The starting design is an antibody Fv modelled against an Hpt domain-containing protein from Eubacteriales, possibly just one domain of it. It sits across a largely acidic patch of helices and loops. All structures and binding effects here are computed, so experiments could tell a different story.

Target: MEFKEVIGHINLDENAVLERFSGNRALMERFIRKFPEDKTYMELCAAVDANDAEEILRAAHTLKGVTANLGLQMLYADCSKMVEDLRADRDQAVQENFARISKEYQSVVGWLSRLG

Starting design: VH: EVQLQESGPSLVKPSQTLSLTCSVTGDSITSSRWSWIRKFPGNKLEYMGYIDSDGDTNYHPSLKSRISITRDTSKNQYYLQLNSVTTEDTATYYCARTRKGYWGQGTSVTVSS VL: DIVLTQSPATLSVTPGDSVSLSCRASQSVDDDLHWYQQKSHESPRLLIKYADMLVSGIPSRFSGSGSGTDFTLSINSVETEDFGMYFCQQTLSTLLTFGGGTKLEIK

Structure prediction before any mutation:
């Protein structure tokens, strides 16, 4: 699939991301293509599995930053909610927030795997 | 409601090991990071280290050679051991769950001959 | 280590005055800066988390502001129960550090 078609399915803010890369489309595409290799999602999974609220917060906050830089708007919103809830001591929301993050992560990775 | 309670000796001789217990009620010690913090005379606070939900520890570099933090999950307690103490280790010692702002009442420890 | 420098060391005020306490970090700590109060013979009490989030049960006369390296705790109209020590704490590093404290005392 063509890059532009794939990013349409993942609700990527292409104009904002391209501006962040100073108009360098090739560099932008390379960073987006490498997103599945970013270890932060797996670190978040491990933290949730261990019920380690401090590590969950750290990993979610890092993933929020990565997704913001790459224009992955839906995943950014899901990570932001996890961060907000944990900062407000709503630890009981972790499982619901993680389910949304996991679903969106798998969707993003699935679409990115279709790049030619 | 989470409560933390320090216990242990109030007087320790130089070169001995300081051993303190934190008893936790209202939550499991396997659910978070659990810390030891001390306050020196003169109101200086020092973060000593933590034990996390997996039982892994992280220590202040200046203490790494003589500190040990352990736990007993069946008693819902965690422990501080500080080896080879000197008068510089005289302080009030607190156990804490710092993310939530929960602290024990503190226990005063004097290191003196 | 991330060093937190608090100023002033001592602040003498009359009840009803409004005050500001400063905390400066040796490097950026983003919003991972928290404020504690400690009165004589008491445990530290968390007032503000993440620079500006008032903790439940803390009076609204307390507020926090700042990000990065410069942070402020403000007390609007100091009350007699507010006298004591105030510490900032950073949690960006896994080895947390505290500021040296500001003593708020009656004039």

Numbering runs sequentially along each chain, and antibody residues carry a VH or VL label. VH Arg33, Arg99 and Lys100 bring positive charge to the target's Glu55, Asp89 and Asp91. The light chain gathers around target Arg87: VL Asp32 pairs with its charge, VL Lys49 hydrogen-bonds to its backbone, and VL Tyr50 and Met53 rest against it. This design is the first baseline.

## Step 1: VH R33N+D52E

In CDR-H1, VH Arg33 lies against target Glu54 and forms a salt bridge with Glu55. In CDR-H2, VH Asp52 sits near a like charge, the target's own Asp52. Given R33N+D52E, the model expects diminished binding.

No reliable pose emerges. Asparagine gives up the salt bridge while glutamate keeps the repulsive charge, so either may contribute.

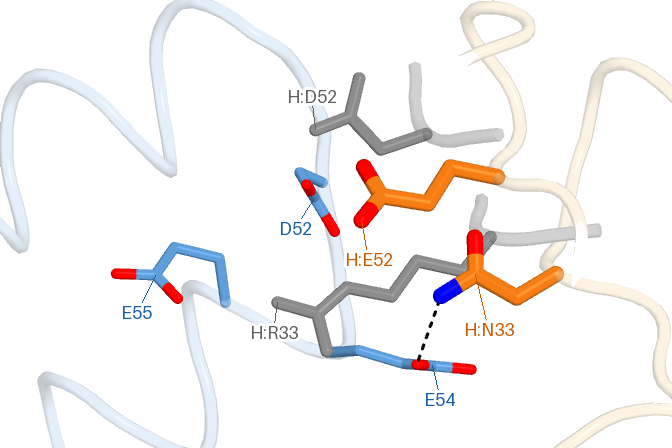
VH R33N+D52E near target Asp52, Glu54 and Glu55, with old side chains gray, new ones orange and target residues blue. These views use one predicted model apiece and draw its polar contacts as dashes; some don't hold up in repeat predictions, and the text doesn't count them.

## Step 2: VH S32D + VL Y50F

VH Ser32 grazes target Asn51 and Glu54, while VL Tyr50, in CDR-L2, leans on target Leu57 and Arg87. Predicted affinity following these replacements turns out much lower.

The model cannot place the variant confidently. An extra acid beside Glu54 is a plausible cause, though the lost tyrosine hydroxyl could also matter.

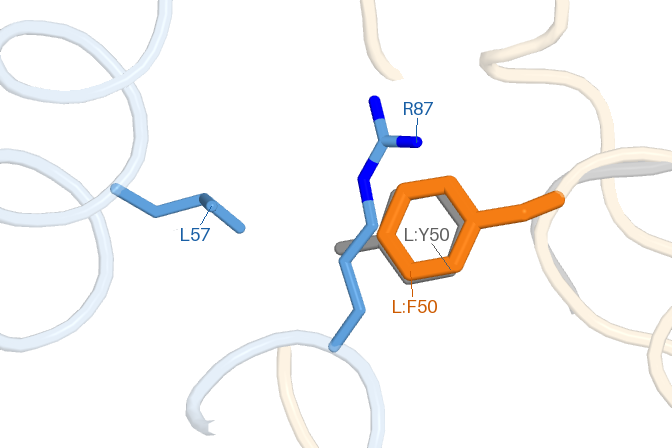
VL Y50F, overlaid on the baseline pose, with target Leu57 and Arg87.

## Step 3: VH R33Y+K100G

VH Arg33 pairs with target Glu55, and VH Lys100, in CDR-H3, rests on target Asp89 and pairs with Asp91. The computed call on R33Y+K100G: far worse.

The pose is uncertain. Both replacements strip positive charge from an acid-facing surface, and glycine may also loosen the loop.

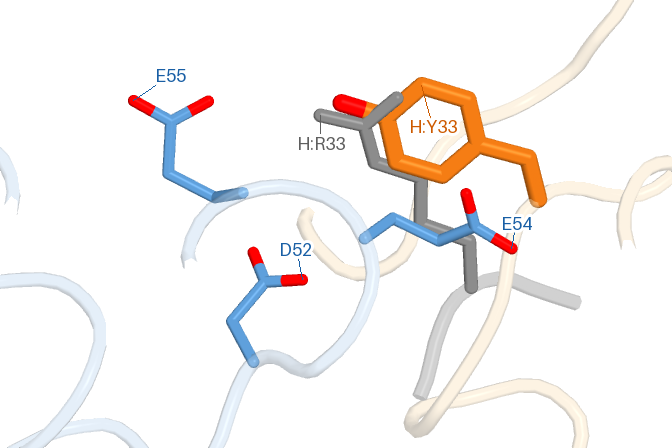
VH R33Y with target Asp52, Glu54 and Glu55.

## Step 4: VH S31K + VL Y50S

VH Ser31 just brushes target Asn51, and VL Tyr50 covers target Leu57 and Arg87. Given this pair, the model expects sharply diminished binding.

It finds no dependable arrangement. Serine is probably too small to stand in for the ring, but the lysine's effect cannot be separated out.

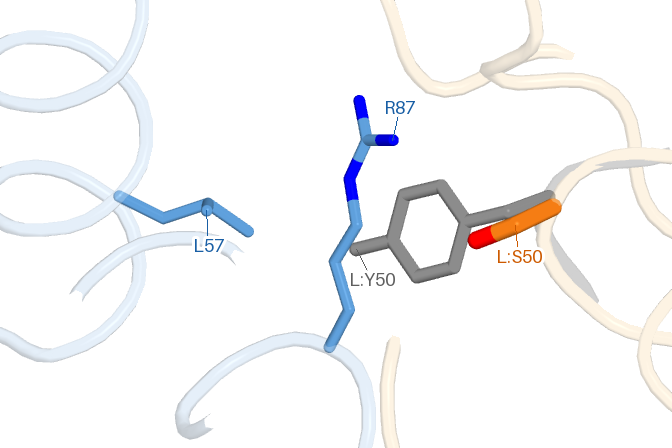
VL Y50S, overlaid on the baseline pose, beside target Leu57 and Arg87.

## Step 5: VH R33Y

This time VH Arg33, the neighbour of target Glu54 and Glu55, is replaced alone. Predicted affinity following R33Y turns out much lower.

With no trustworthy pose, the reason is an inference: a neutral ring cannot supply the charge that arginine offers these glutamates, and nothing else here makes up for it.

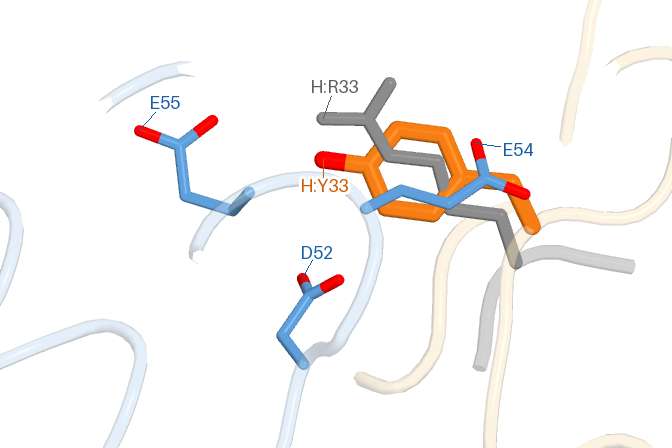
VH R33Y on its own, near target Asp52, Glu54 and Glu55.

## Step 6: VH S53H+R99K

VH Ser53 hydrogen-bonds to the backbone of target Ala50. VH Arg99, in CDR-H3, touches target Glu54, hydrogen-bonds to the Leu86 backbone and forms salt bridges with Asp89 and Asp91. The model's call on S53H+R99K: far worse.

The complex does not settle. Lysine keeps the charge, so its different shape, or crowding by histidine, may be responsible.

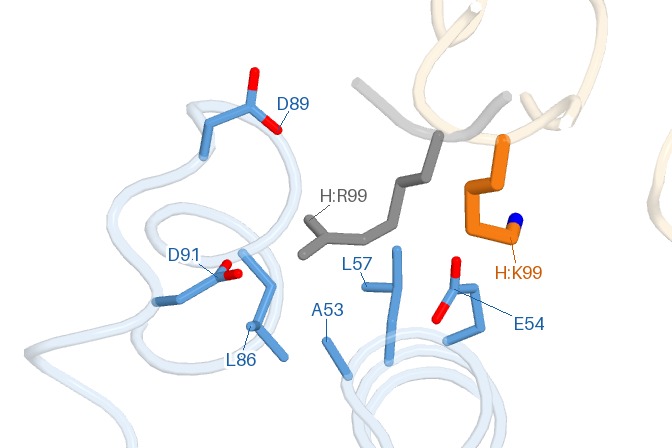
VH R99K among target Glu54, Leu86, Asp89 and Asp91.

## Step 7: VH R99Y

Here the only residue replaced is VH Arg99, with its links to target Glu54, Leu86, Asp89 and Asp91. Given R99Y, the model expects essentially unaltered binding, and the baseline stays.

Tyrosine keeps only the packing against Glu54. The salt bridges and hydrogen bond are apparently dispensable here, perhaps because a broad, flat side chain compensates.

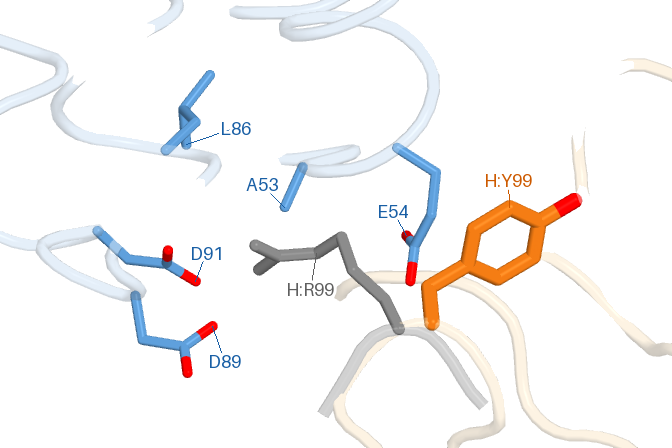
VH R99Y with target Glu54, Leu86, Asp89 and Asp91.

## Step 8: VH T30G+R33P

VH Thr30 has no lasting contact with the target, whereas VH Arg33 meets target Glu54 and Glu55. Predicted affinity following T30G+R33P turns out far lower.

The model offers no firm pose. Besides removing a charge, the proline and glycine may reshape CDR-H1.

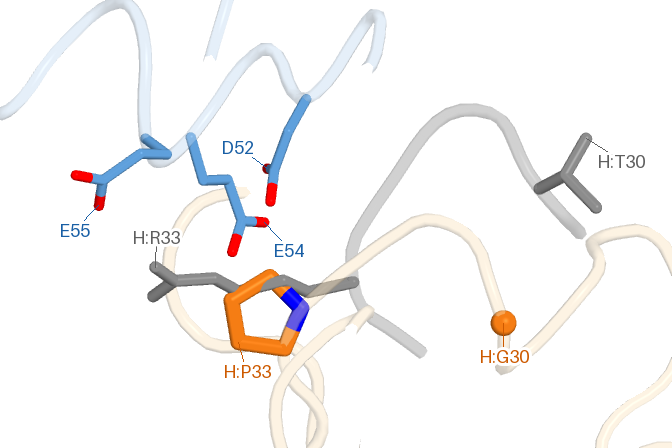
VH T30G+R33P with target Asp52, Glu54 and Glu55.

## Step 9: VL L95P

VL Leu95, in CDR-L3, makes no consistent contact with the target. The computed call on L95P: no real difference, so it is not carried forward.

Proline stays clear of the target too, which probably explains the indifference.

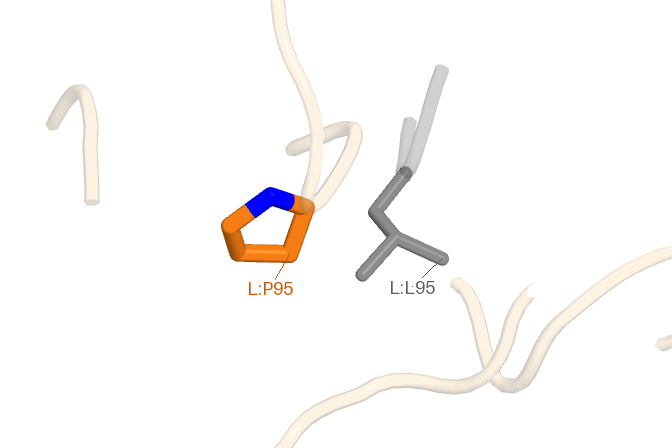
VL L95P, with no target residue close enough to draw.

## Step 10: VH R97D

VH Arg97, at the base of CDR-H3, only skims target Asp91. Given R97D, the model expects greatly diminished binding.

No convincing pose remains. So light a contact hardly explains the drop, but reversing a charge near an acidic surface could repel it, or disturb the loop's support.

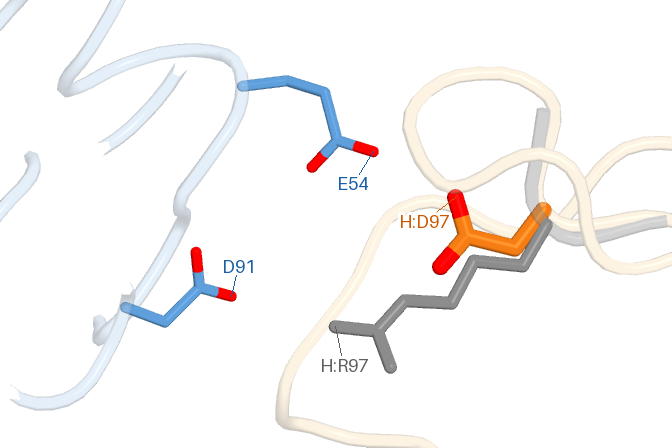
VH R97D, overlaid on the baseline pose, with target Glu54 and Asp91.

## Step 11: VH S31P+S53Y

VH Ser31 lightly touches target Asn51, and VH Ser53 bonds to the backbone of target Ala50. Predicted affinity following S31P+S53Y turns out lower.

The placement is unreliable. Tyrosine may be too bulky so close to the target's backbone, like histidine in step 6, though proline could also strain CDR-H1.

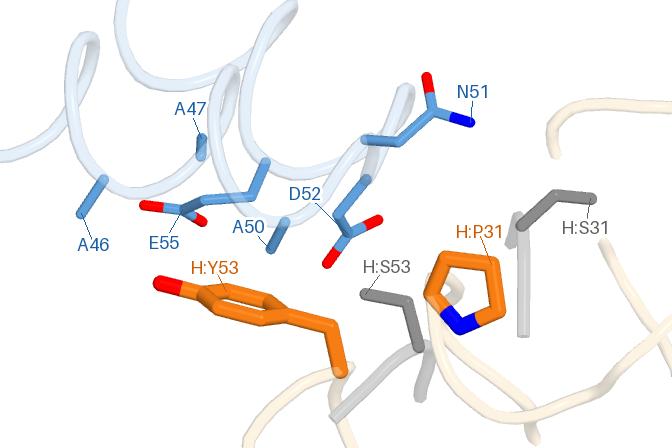
VH S31P+S53Y near target Ala50, Asn51 and Asp52.

## Step 12: VH R99L + VL Y50D

VH Arg99 reaches from target Glu54 to Asp89 and Asp91, while VL Tyr50 lies on target Leu57 and Arg87. The model's call on this pair: far worse.

The pose is again unresolved. Since tyrosine is tolerated at VH 99, lost salt bridges seem an insufficient explanation. Leucine's shape or the missing VL ring may matter more.

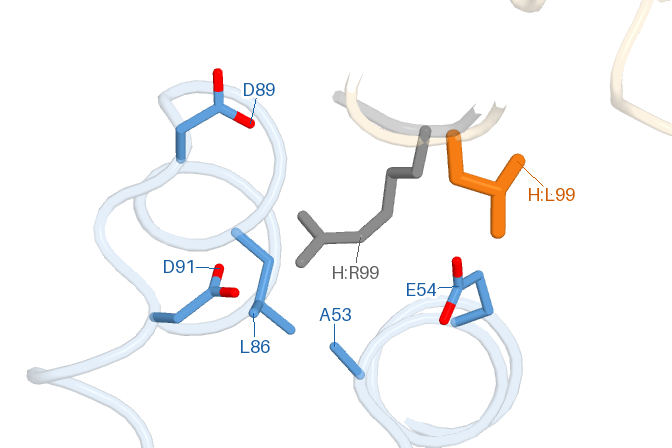
VH R99L, overlaid on the baseline pose, with target Glu54, Leu86, Asp89 and Asp91.

## Step 13: VH R33Y+T98K

VH Arg33 contacts target Glu54 and Glu55, while VH Thr98, in CDR-H3, has no stable partner on the target. Given R33Y+T98K, the model expects improved binding, and this becomes the baseline.

VH Tyr33 hydrogen-bonds to target Asp52 and nestles against it and Glu54. VH Lys98 lies along Glu54 and forms a salt bridge with it, and VH Arg99 now touches target Ala53. The like-charge approach between VH Asp52 and target Asp52 disappears, as does the VH Ser53 hydrogen bond.

R33Y alone fared badly in step 5, so the lysine is what turns it around, probably by restoring positive charge beside Glu54. Whether T98K would help alone is untested.

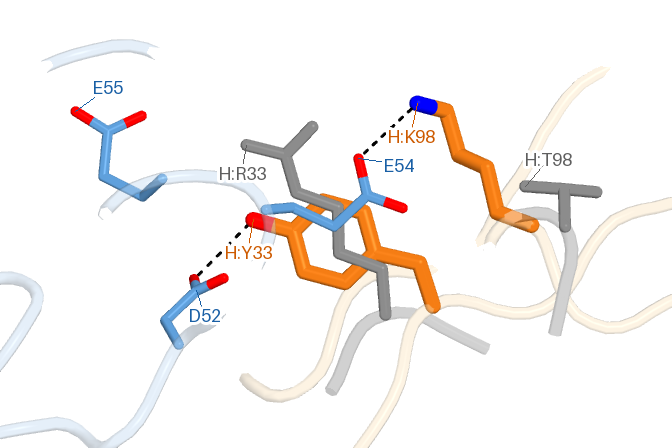
VH R33Y+T98K with target Asp52, Glu54 and Glu55.

## Step 14: VH S32A

In the new baseline, VH Ser32 no longer touches the target consistently. Predicted affinity following S32A turns out higher, and the replacement joins the baseline.

Alanine makes no regular contact either, and VH Arg99 loses its touch on target Ala53. The contacts do not explain the gain, though a subtle adjustment of CDR-H1 is possible.

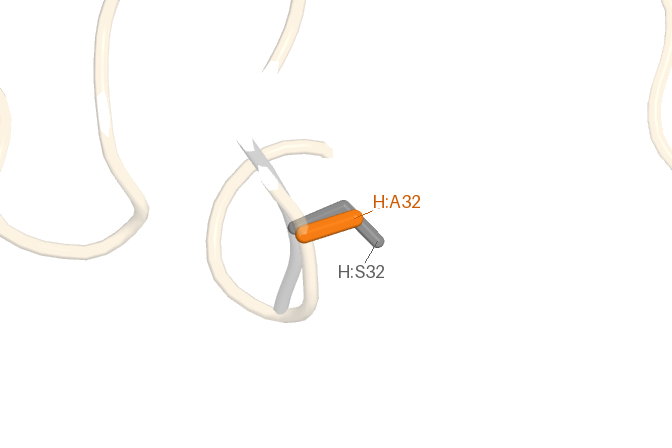
VH S32A, with no target residue near enough to show.

## Step 15: VH Y33F+R99I

VH Tyr33 hydrogen-bonds to target Asp52 and rests on Glu54, while VH Arg99 engages target Glu54, Leu86, Asp89 and Asp91. The computed call on Y33F+R99I: far worse.

The model loses confidence in the pose. Phenylalanine lacks the hydrogen-bonding hydroxyl and isoleucine puts a greasy branch among acids, so either could be at fault.

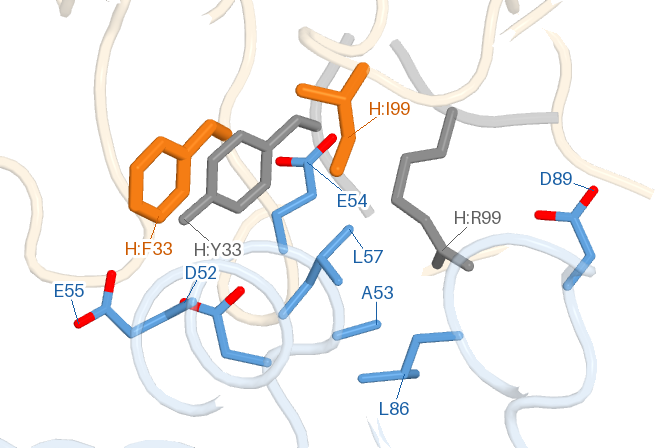
VH Y33F+R99I with target Asp52, Glu54, Leu86 and Asp89.

## What the target wants

The best design is the step 14 baseline, carrying VH S32A+R33Y+T98K. It is predicted to bind far better than the start, with moderate confidence in the modelled interface.

Final design: VH: EVQLQESGPSLVKPSQTLSLTCSVTGDSITSAYWSWIRKFPGNKLEYMGYIDSDGDTNYHPSLKSRISITRDTSKNQYYLQLNSVTTEDTATYYCARKRKGYWGQGTSVTVSS VL: DIVLTQSPATLSVTPGDSVSLSCRASQSVDDDLHWYQQKSHESPRLLIKYADMLVSGIPSRFSGSGSGTDFTLSINSVETEDFGMYFCQQTLSTLLTFGGGTKLEIK

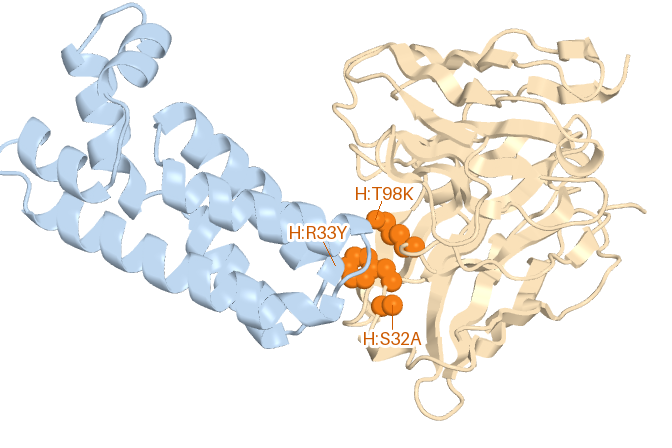
The final complex, with the target pale blue, the binder pale orange and side chains that differ from the start as orange spheres.

The predictions favor a positively charged CDR-H3, with VH Lys98 at target Glu54 and VH Arg99 and Lys100 at Asp89 and Asp91. VH 99 also accepted tyrosine in the starting design, while lysine, leucine and isoleucine appear there only in unfavorable pairs. At VH 33 the model likes tyrosine against target Asp52, provided Lys98 accompanies it, and at VH 32 it prefers alanine to serine.

Around target Arg87, the favored design keeps VL Asp32 for charge pairing, VL Lys49 for the backbone bond and a salt bridge to target Asp89, and VL Tyr50 and Met53 for packing. Every variant lacking VL Tyr50 is predicted to be far worse, although each carries another replacement too.

The clearest things to avoid, by these predictions, are an acid at VH 97 and removing VH Arg33 without supplying positive charge nearby. Bulk at VH 53 and proline in CDR-H1 also look risky, on the weaker evidence of paired replacements.